The target is a GAF domain-containing protein from Gammaproteobacteria.

Target sequence: MPFKQLANHQQDLTAELNAIAQQFGLHSLLIMESTPETMIVFAANQQPIYNAGDAGPKSVQPGCHELYCERVVDTQSPLLVADAAADEEWRGNEDLVKFGLGVYYGLPIMHRGEAIGTVCALNDKAFDFAEGEPSAIERLNQLKLRIEQLL

Starting binder sequence: MSEKFKEFIKLLIFLFKKFGYSPEEIKEAVDFLIKVYEGENKELLEKMLDLFDNGSKEERRKLYDENQHNPTFIDISLIFNKVRVLKEEAKQ

Predicted structure:
């Protein structure tokens, strides 16, 4: 399976997630694996909420709100949520409600024409992902491409 | 009113003032929480106060799973998360 191919790179990818988080002051940097019913943390920067192996249910499971990364995978497109608390679509989101992580930017990891996971950032405060050189968007795109080349 | 609730309200007012929230925003949050404390969601609010500083990941997940479709739970959670973020910022 595609993420099994990444296992030998998990330590290096985690180091890059830590570097990006530190560079931009972002709370969480994650590489997520998509399964039919769950999103699974493959790698995470150092922070108290997410650990590798943690999993969240997708909205196809009864009573579950849509996850940010679920939307990225399903649309095979980037997602920017500037303030989930102010968006009726996102105010019930598990990461927002449980942890206050209402700022999100995520990119799909593509393999053979399918989105198999995401590279994403979450924050508990407003953040401009497009500002700077390189911007956080540019850094996350570079990481997405690196991951895709390892597949 | 319980001592935990009174202490939480004092903390909320202190942090919102420190970080520049308007008197109107502060009043709105406080009035909402007092209304919850006086209504049918009082026990939910008390449980959330018990978990505010010391709730485990498992306890927080169970609370979310049980209440995620209750709009009052969502609104309390948004206020609690804001206070929690500001509390951590004030420590630095």

All structures and binding outcomes here are computed predictions, with no experiment behind them.

Q: Is Tyr64Trp/Asn81Phe expected to enhance or reduce the starting binder's affinity?

A: It is expected to reduce it greatly. Tyr64, on binder helix 4, lies against target Glu94, Val97 and Lys98 and hydrogen-bonds to the backbone of Gly92 and Glu94. Asn81, on binder helix 5, bonds to the backbone of target Leu96 and Val97. Bulkier rings may disrupt both sites, but the variant has no reliable modelled placement to check. The starting binder remains the working design.

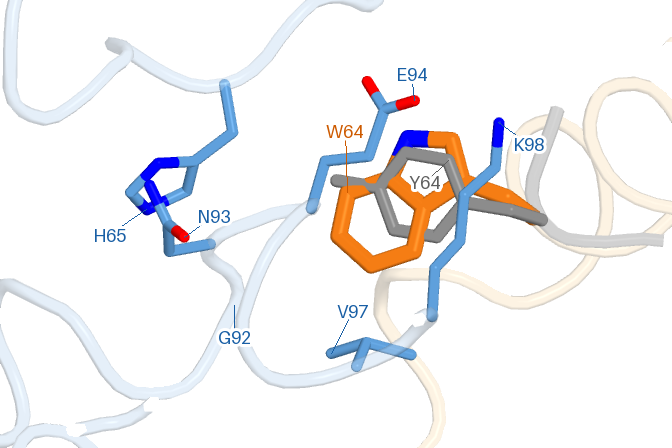
Tyr64Trp near target Gly92, Glu94, Val97 and Lys98, with the old side chain gray, the new one orange and target residues blue. Throughout, dashed lines are the polar contacts of just the one model drawn; the text goes by what most predictions agree on, which may be fewer bonds.

Q: Claim: the Gln68Met/Ile74Asp variant binds better than the working design. Agree or disagree?

A: Disagree; it is predicted to bind far worse, with no trustworthy pose. Gln68, in the binder loop between helices 4 and 5, hydrogen-bonds to target Gly63's backbone and touches His65. Binder Ile74 rests on target Val97. Losing the amide or placing a charge against valine could each be costly.

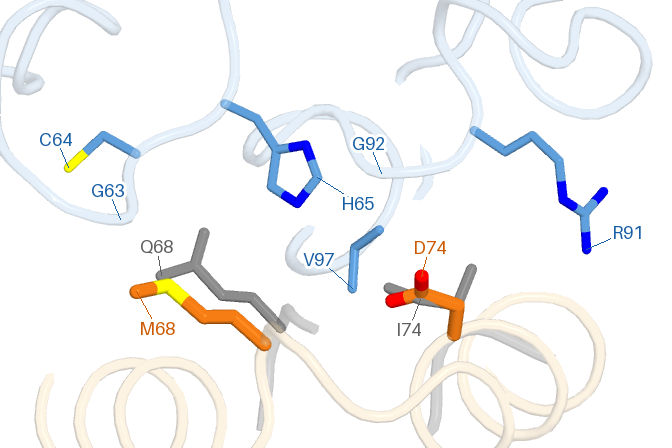
Gln68Met/Ile74Asp overlaid on the earlier pose, near target Gly63, His65 and Val97.

Q: Can you tell whether Arg60Ser/Asn81Met improves or worsens binding?

A: It worsens predicted binding sharply. Arg60, on binder helix 4, only grazes target Lys98. The likelier loss is binder Asn81, since methionine cannot reproduce its amide's hydrogen bonds, though the uncertain pose leaves this unconfirmed.

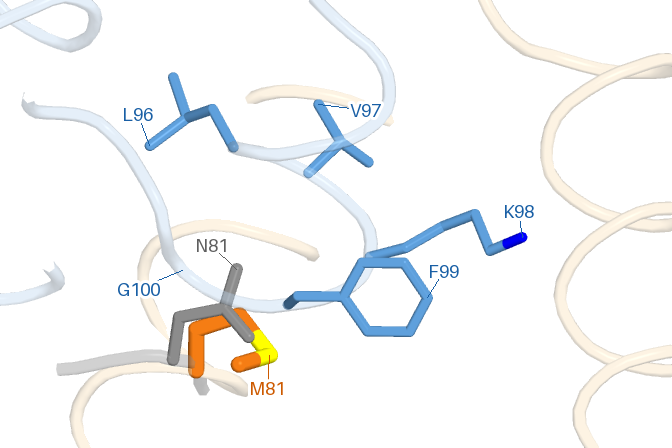
Asn81Met beside target Leu96, Val97 and Gly100.

Q: Is Asp75Ile/Leu78Met expected to raise or lower affinity?

A: It is expected to lower it greatly, leaving no dependable pose. On binder helix 5, Asp75 forms a salt bridge with target Arg91, and Leu78 nestles against target Ala85 and Leu96. Isoleucine cannot pair with arginine, and flexible methionine may fit less snugly than leucine.

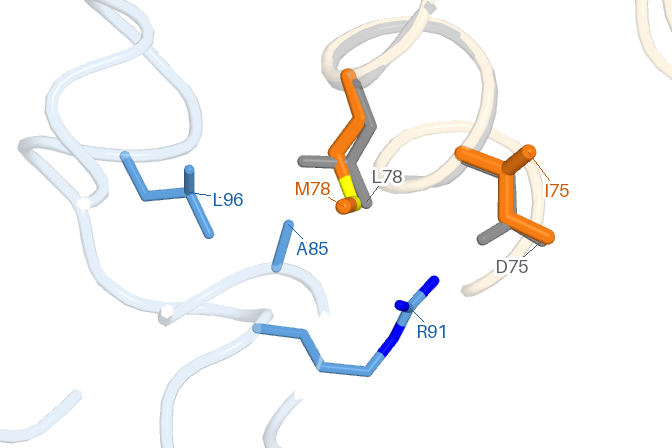
Asp75Ile/Leu78Met overlaid on the earlier pose, near target Ala85, Arg91 and Leu96.

Q: Claim: Tyr64Lys/Asn81Ile makes a better binder. Agree or disagree?

A: Disagree; predicted binding is far weaker, and the binder's placement is uncertain. Lysine replaces the ring with a positive charge near target Lys98, while isoleucine offers the target backbone no polar side chain. Either could explain the decline.

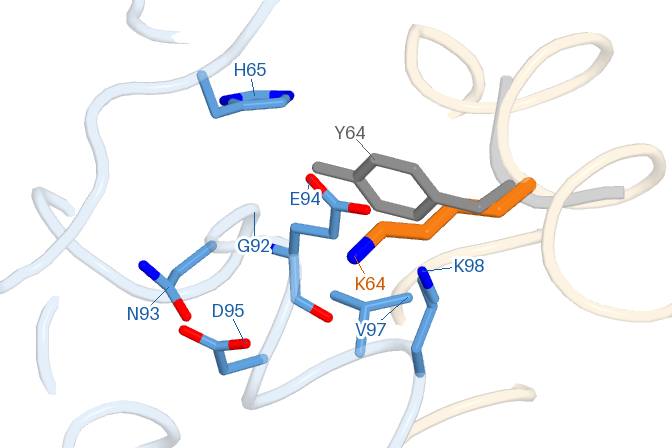
Tyr64Lys overlaid on the earlier pose, near target Glu94, Val97 and Lys98.

Q: Does Phe73Trp/Asp75Asn improve or worsen binding?

A: It worsens it greatly in the prediction, which finds no convincing pose. Phe73, on binder helix 5, touches target Val97, where tryptophan may be too large. Asparagine keeps binder Asp75's shape but lacks the charge that pairs with target Arg91.

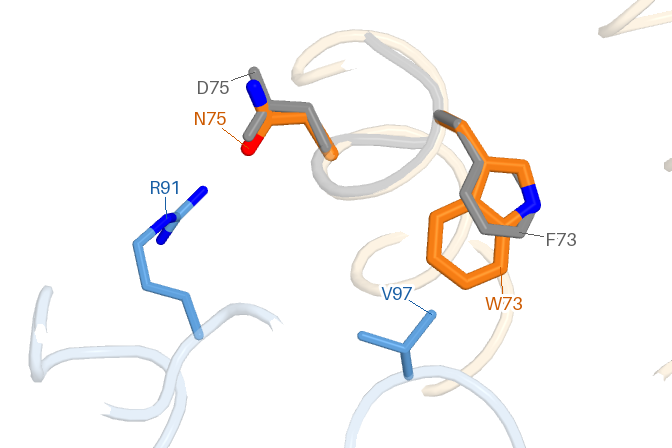
Phe73Trp/Asp75Asn overlaid on the earlier pose, near target Arg91 and Val97.

Q: Is Phe73Trp/Leu78Ile expected to be affinity-enhancing or affinity-reducing?

A: It is expected to be strongly reducing, with the pose again unresolved. Both positions stay hydrophobic, so shape may be the issue. Tryptophan adds bulk by target Val97, and isoleucine branches closer to the backbone than leucine, presenting a different surface to target Ala85 and Leu96.

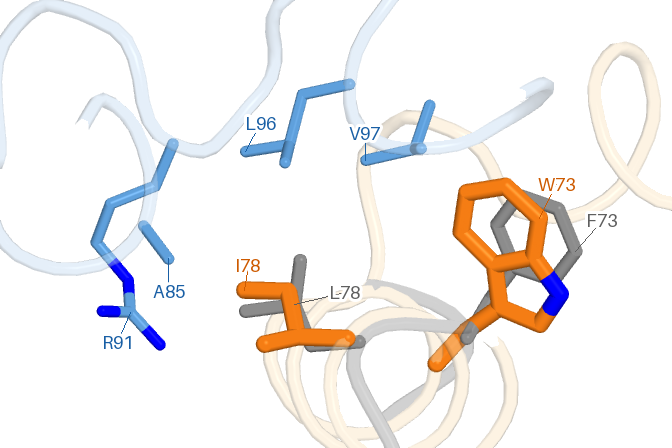
Phe73Trp/Leu78Ile beside target Ala85, Leu96 and Val97.

Q: Claim: Tyr64Phe/Ser77Glu outperforms the working design. Agree or disagree?

A: Disagree; it is predicted to bind much worse and cannot be placed reliably. Phenylalanine keeps the ring but lacks the hydroxyl suited to bonding with target backbone. Ser77, on binder helix 5, just brushes target Val97, an unpromising neighbor for charged glutamate. The trial cannot separate these effects.

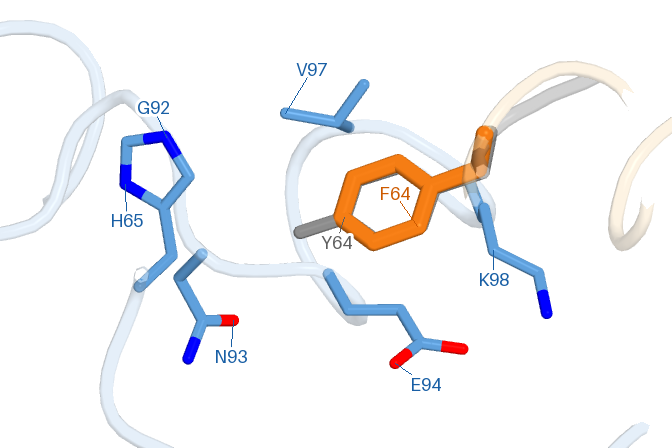
Tyr64Phe beside target Gly92, Glu94, Val97 and Lys98.

Q: Can you tell whether Tyr64Leu/Leu78Val helps or harms binding?

A: It harms predicted binding severely, and no credible pose emerges. Leucine lacks binder Tyr64's ring and hydroxyl, while the shorter valine may fall short of target Ala85 and Leu96.

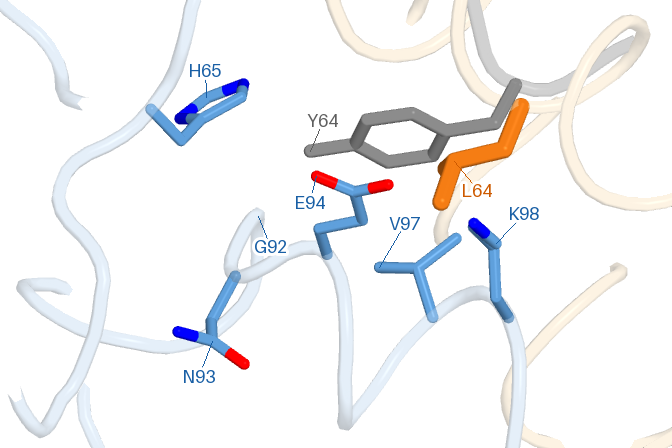
Tyr64Leu overlaid on the earlier pose, near target Gly92, Glu94 and Val97.

Q: Is Asp75Asn/Glu89Lys expected to strengthen or weaken affinity?

A: It is expected to weaken it greatly. Binder Asp75 pairs with target Arg91, and Glu89, late in binder helix 5, with target Lys125. Neutralizing one acid and reversing the other's charge should undo both salt bridges, though the modelled pose is too uncertain to show it.

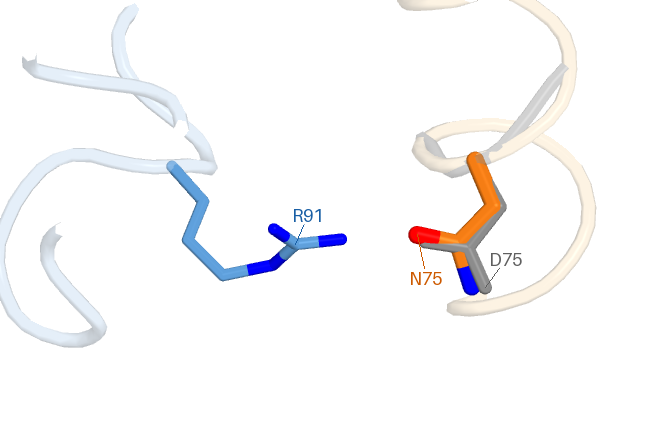
Asp75Asn overlaid on the earlier pose, beside target Arg91.

Q: Claim: the Phe73Tyr/Val85Asn variant is a better binder. Agree or disagree?

A: Agree, it is predicted to bind better, and it becomes the working design. Binder Tyr73 keeps the contact with target Val97. Binder Val85, on helix 5, lay against target Asp124 and Lys125; asparagine only skims Gly100 and Asp124, and may suit these polar surroundings better.

Elsewhere, binder Tyr64 gains contact with target Asn93, and binder Ile74 with target Gly92. Binder Gln68 shifts its hydrogen bond from target Gly63 to His65's backbone. Binder Glu89 loses its salt bridge with target Lys125, so that pairing appears dispensable.

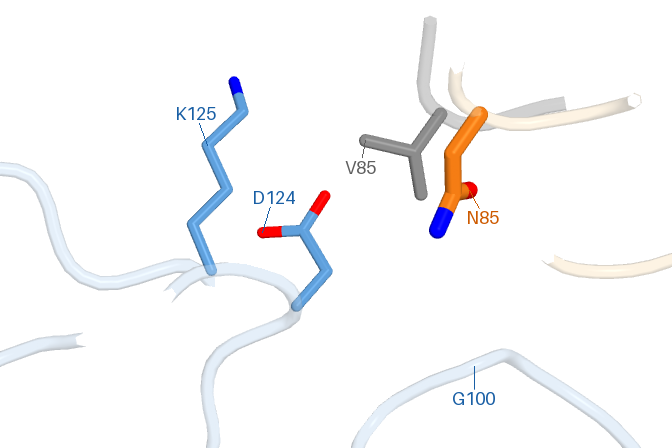
Val85Asn near target Gly100, Asp124 and Lys125.

Q: Does Arg60Ile/Ser77Ala improve or worsen binding?

A: It improves predicted binding, and both mutations join the working design. Binder Arg60, which by now hydrogen-bonds to target Lys98's backbone, gives way to an isoleucine lying against that residue. Lysine has a long hydrocarbon stem, so a nonpolar neighbor plausibly suits it while avoiding like charges. Binder Ala77 grazes target Val97 as serine did. Binder Leu78 gains contact with target Arg91, while binder Asn81 loses its bond to target Val97.

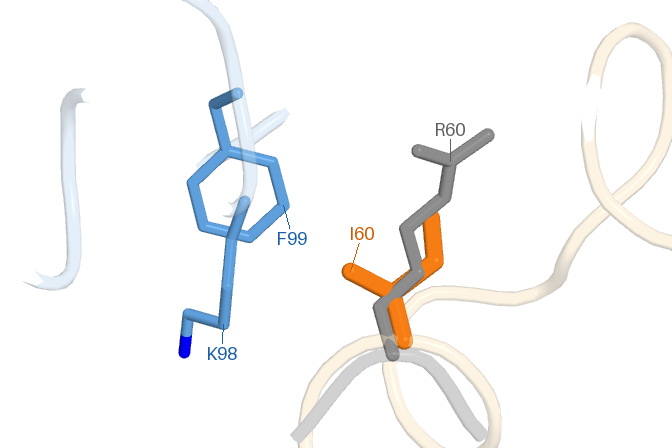
Arg60Ile beside target Lys98 and Phe99.

Q: Is Arg61Asp/Lys91Asn expected to enhance or reduce affinity?

A: It is expected to enhance it, and both mutations are carried forward. Arg61, on binder helix 4, put a positive charge near target Lys98; aspartate instead touches that lysine and forms a salt bridge. This is the likelier source of the gain, since binder position 91 has no lasting target contact with either side chain, though neither mutation is tested alone.

Binder Lys57 gains contact with target Phe99 but loses its bond to Ile49's backbone, and binder Tyr64 loses its bond to target Glu94. Binder Glu88 now sits near the like-charged target Asp124.

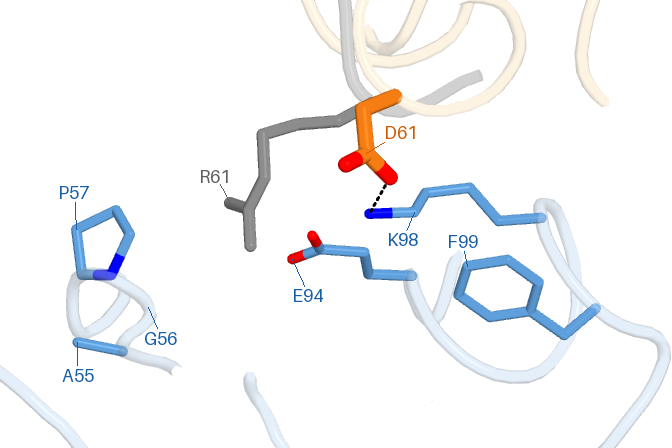
Arg61Asp near target Glu94, Lys98 and Phe99.

Q: Claim: Ile60Thr/Ile74Val binds better than the working design. Agree or disagree?

A: Disagree; it is predicted to bind far worse. Binder Thr60 still touches target Lys98, but with less nonpolar surface. Binder Val74 keeps target Gly92 yet no longer reaches Val97, and binder Lys57 leaves target Phe99. Thinner hydrophobic packing may be responsible, outweighing binder Asn81's restored bond to target Val97.

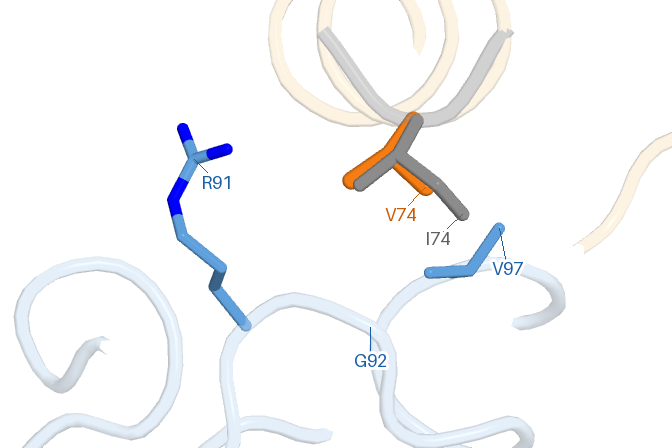
Ile74Val near target Arg91, Gly92 and Val97.

Q: Can you tell whether Asp61Asn/Tyr64Met improves or worsens binding?

A: It worsens predicted binding greatly. Binder Asn61 hydrogen-bonds to target Lys98 in place of the salt bridge. Binder Met64 still lies against target Glu94, Val97 and Lys98 but loses the bond to Gly92's backbone. Binder Lys57 regains its bond to target Ile49, evidently without making up the difference.

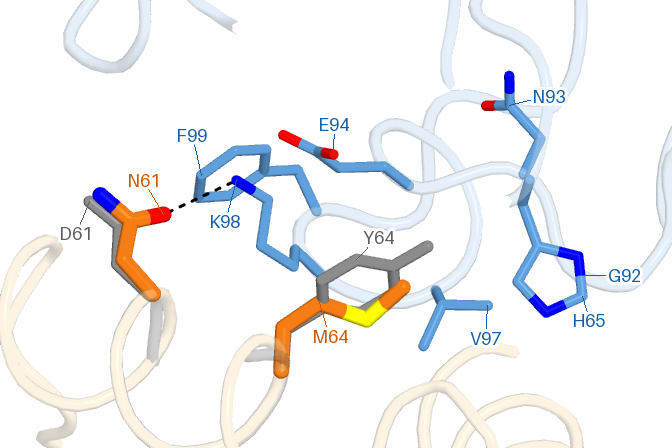
Asp61Asn/Tyr64Met near target Gly92, Glu94, Val97 and Lys98.

Q: Is Ile60Lys/Leu78Tyr expected to raise or lower affinity?

A: It is expected to lower it sharply. Binder Lys60 hardly meets target Lys98 and brings back a like charge. Binder Tyr78 touches target Ala85 instead of Arg91 and Leu96, suggesting that the ring cannot sit where leucine does. Binder Tyr64 and Asn81 regain bonds to the target backbone, so extra hydrogen bonds alone do not ensure a better prediction.

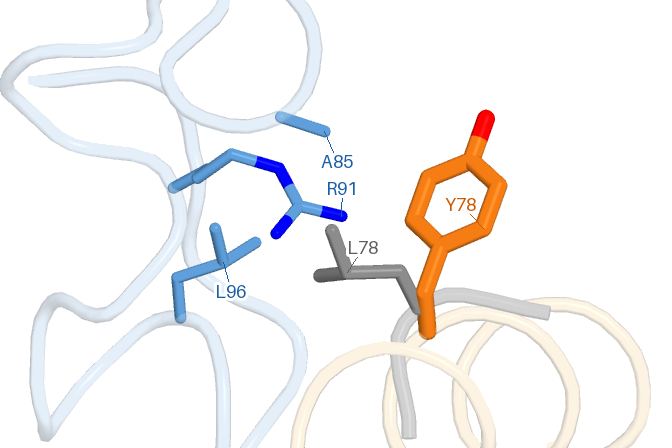
Leu78Tyr near target Ala85, Arg91 and Leu96.

Q: Claim: Gln68Thr/Leu78Glu makes a better binder. Agree or disagree?

A: Disagree; predicted binding is far weaker. Binder Thr68 loses the backbone hydrogen bond with target His65. Binder Glu78 forms a salt bridge with target Arg91 but gives up Leu96. Binder His69 also parts from target Cys64, and binder Ile74 from target Val97. The new charge pair seems unable to repay these losses.

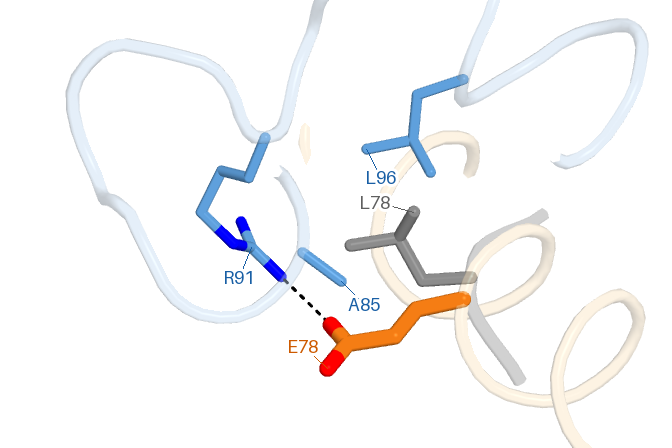
Leu78Glu near target Ala85, Arg91 and Leu96.

Q: Does Tyr64Ser/Gln68Phe improve or worsen binding?

A: It worsens it greatly in the prediction. Binder Ser64 retains only target Lys98, losing Glu94, Val97 and the bond to Gly92; its hydroxyl presumably lacks tyrosine's reach. Binder Phe68 keeps the backbone bond with target His65 and adds contact with Gly63, making position 64 the likelier cause. Binder His69 also loses target Cys64, and binder Asn81 loses target Gly100.

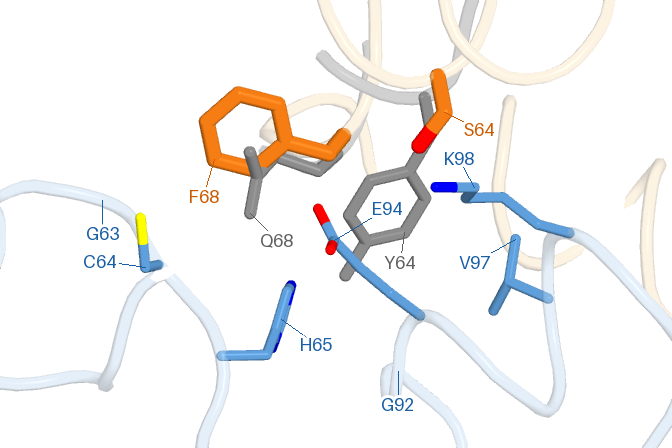
Tyr64Ser/Gln68Phe near target Gly63, His65, Gly92, Val97 and Lys98.

The best design overall carries Arg60Ile/Arg61Asp/Phe73Tyr/Ser77Ala/Val85Asn/Lys91Asn. It is predicted to bind far better than the starting binder, with a confidently modelled interface.

Final binder sequence: MSEKFKEFIKLLIFLFKKFGYSPEEIKEAVDFLIKVYEGENKELLEKMLDLFDNGSKEEIDKLYDENQHNPTYIDIALIFNKVRNLKEEANQ

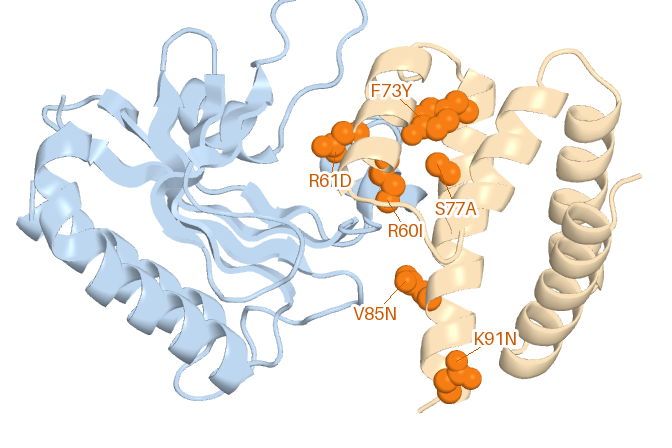
The whole final complex, with the target pale blue, the binder pale orange and side chains that differ from the start as orange spheres.

The predictions favor a binder that closely covers the target's stretch from Arg91 to Gly100, though paired mutations make each position's preference an inference. Around target Lys98, they favor nonpolar isoleucine at binder position 60 and negative aspartate at 61. Around target Val97, they favor tyrosines at binder positions 64 and 73, isoleucine at 74 and a small alanine at 77. Binder Tyr64 combines broad packing with a hydrogen bond to target Gly92, and every variant replacing it fares far worse.

The same holds for variants replacing binder Asp75, which pairs with target Arg91; binder Leu78, which fits against target Arg91 and Leu96; and binder Asn81, which bonds to target Leu96's backbone. At the edges, the favored design keeps binder Gln68 and His69 against target Gly63 to His65, keeps binder Lys57 against target Ile49 and Phe99, and accepts polar asparagine at binder position 85.

The predictions argue against positive charge facing target Lys98, acidic or shortened side chains facing target Val97, tryptophan at binder positions 64 and 73, and trading close hydrophobic packing for an extra polar contact.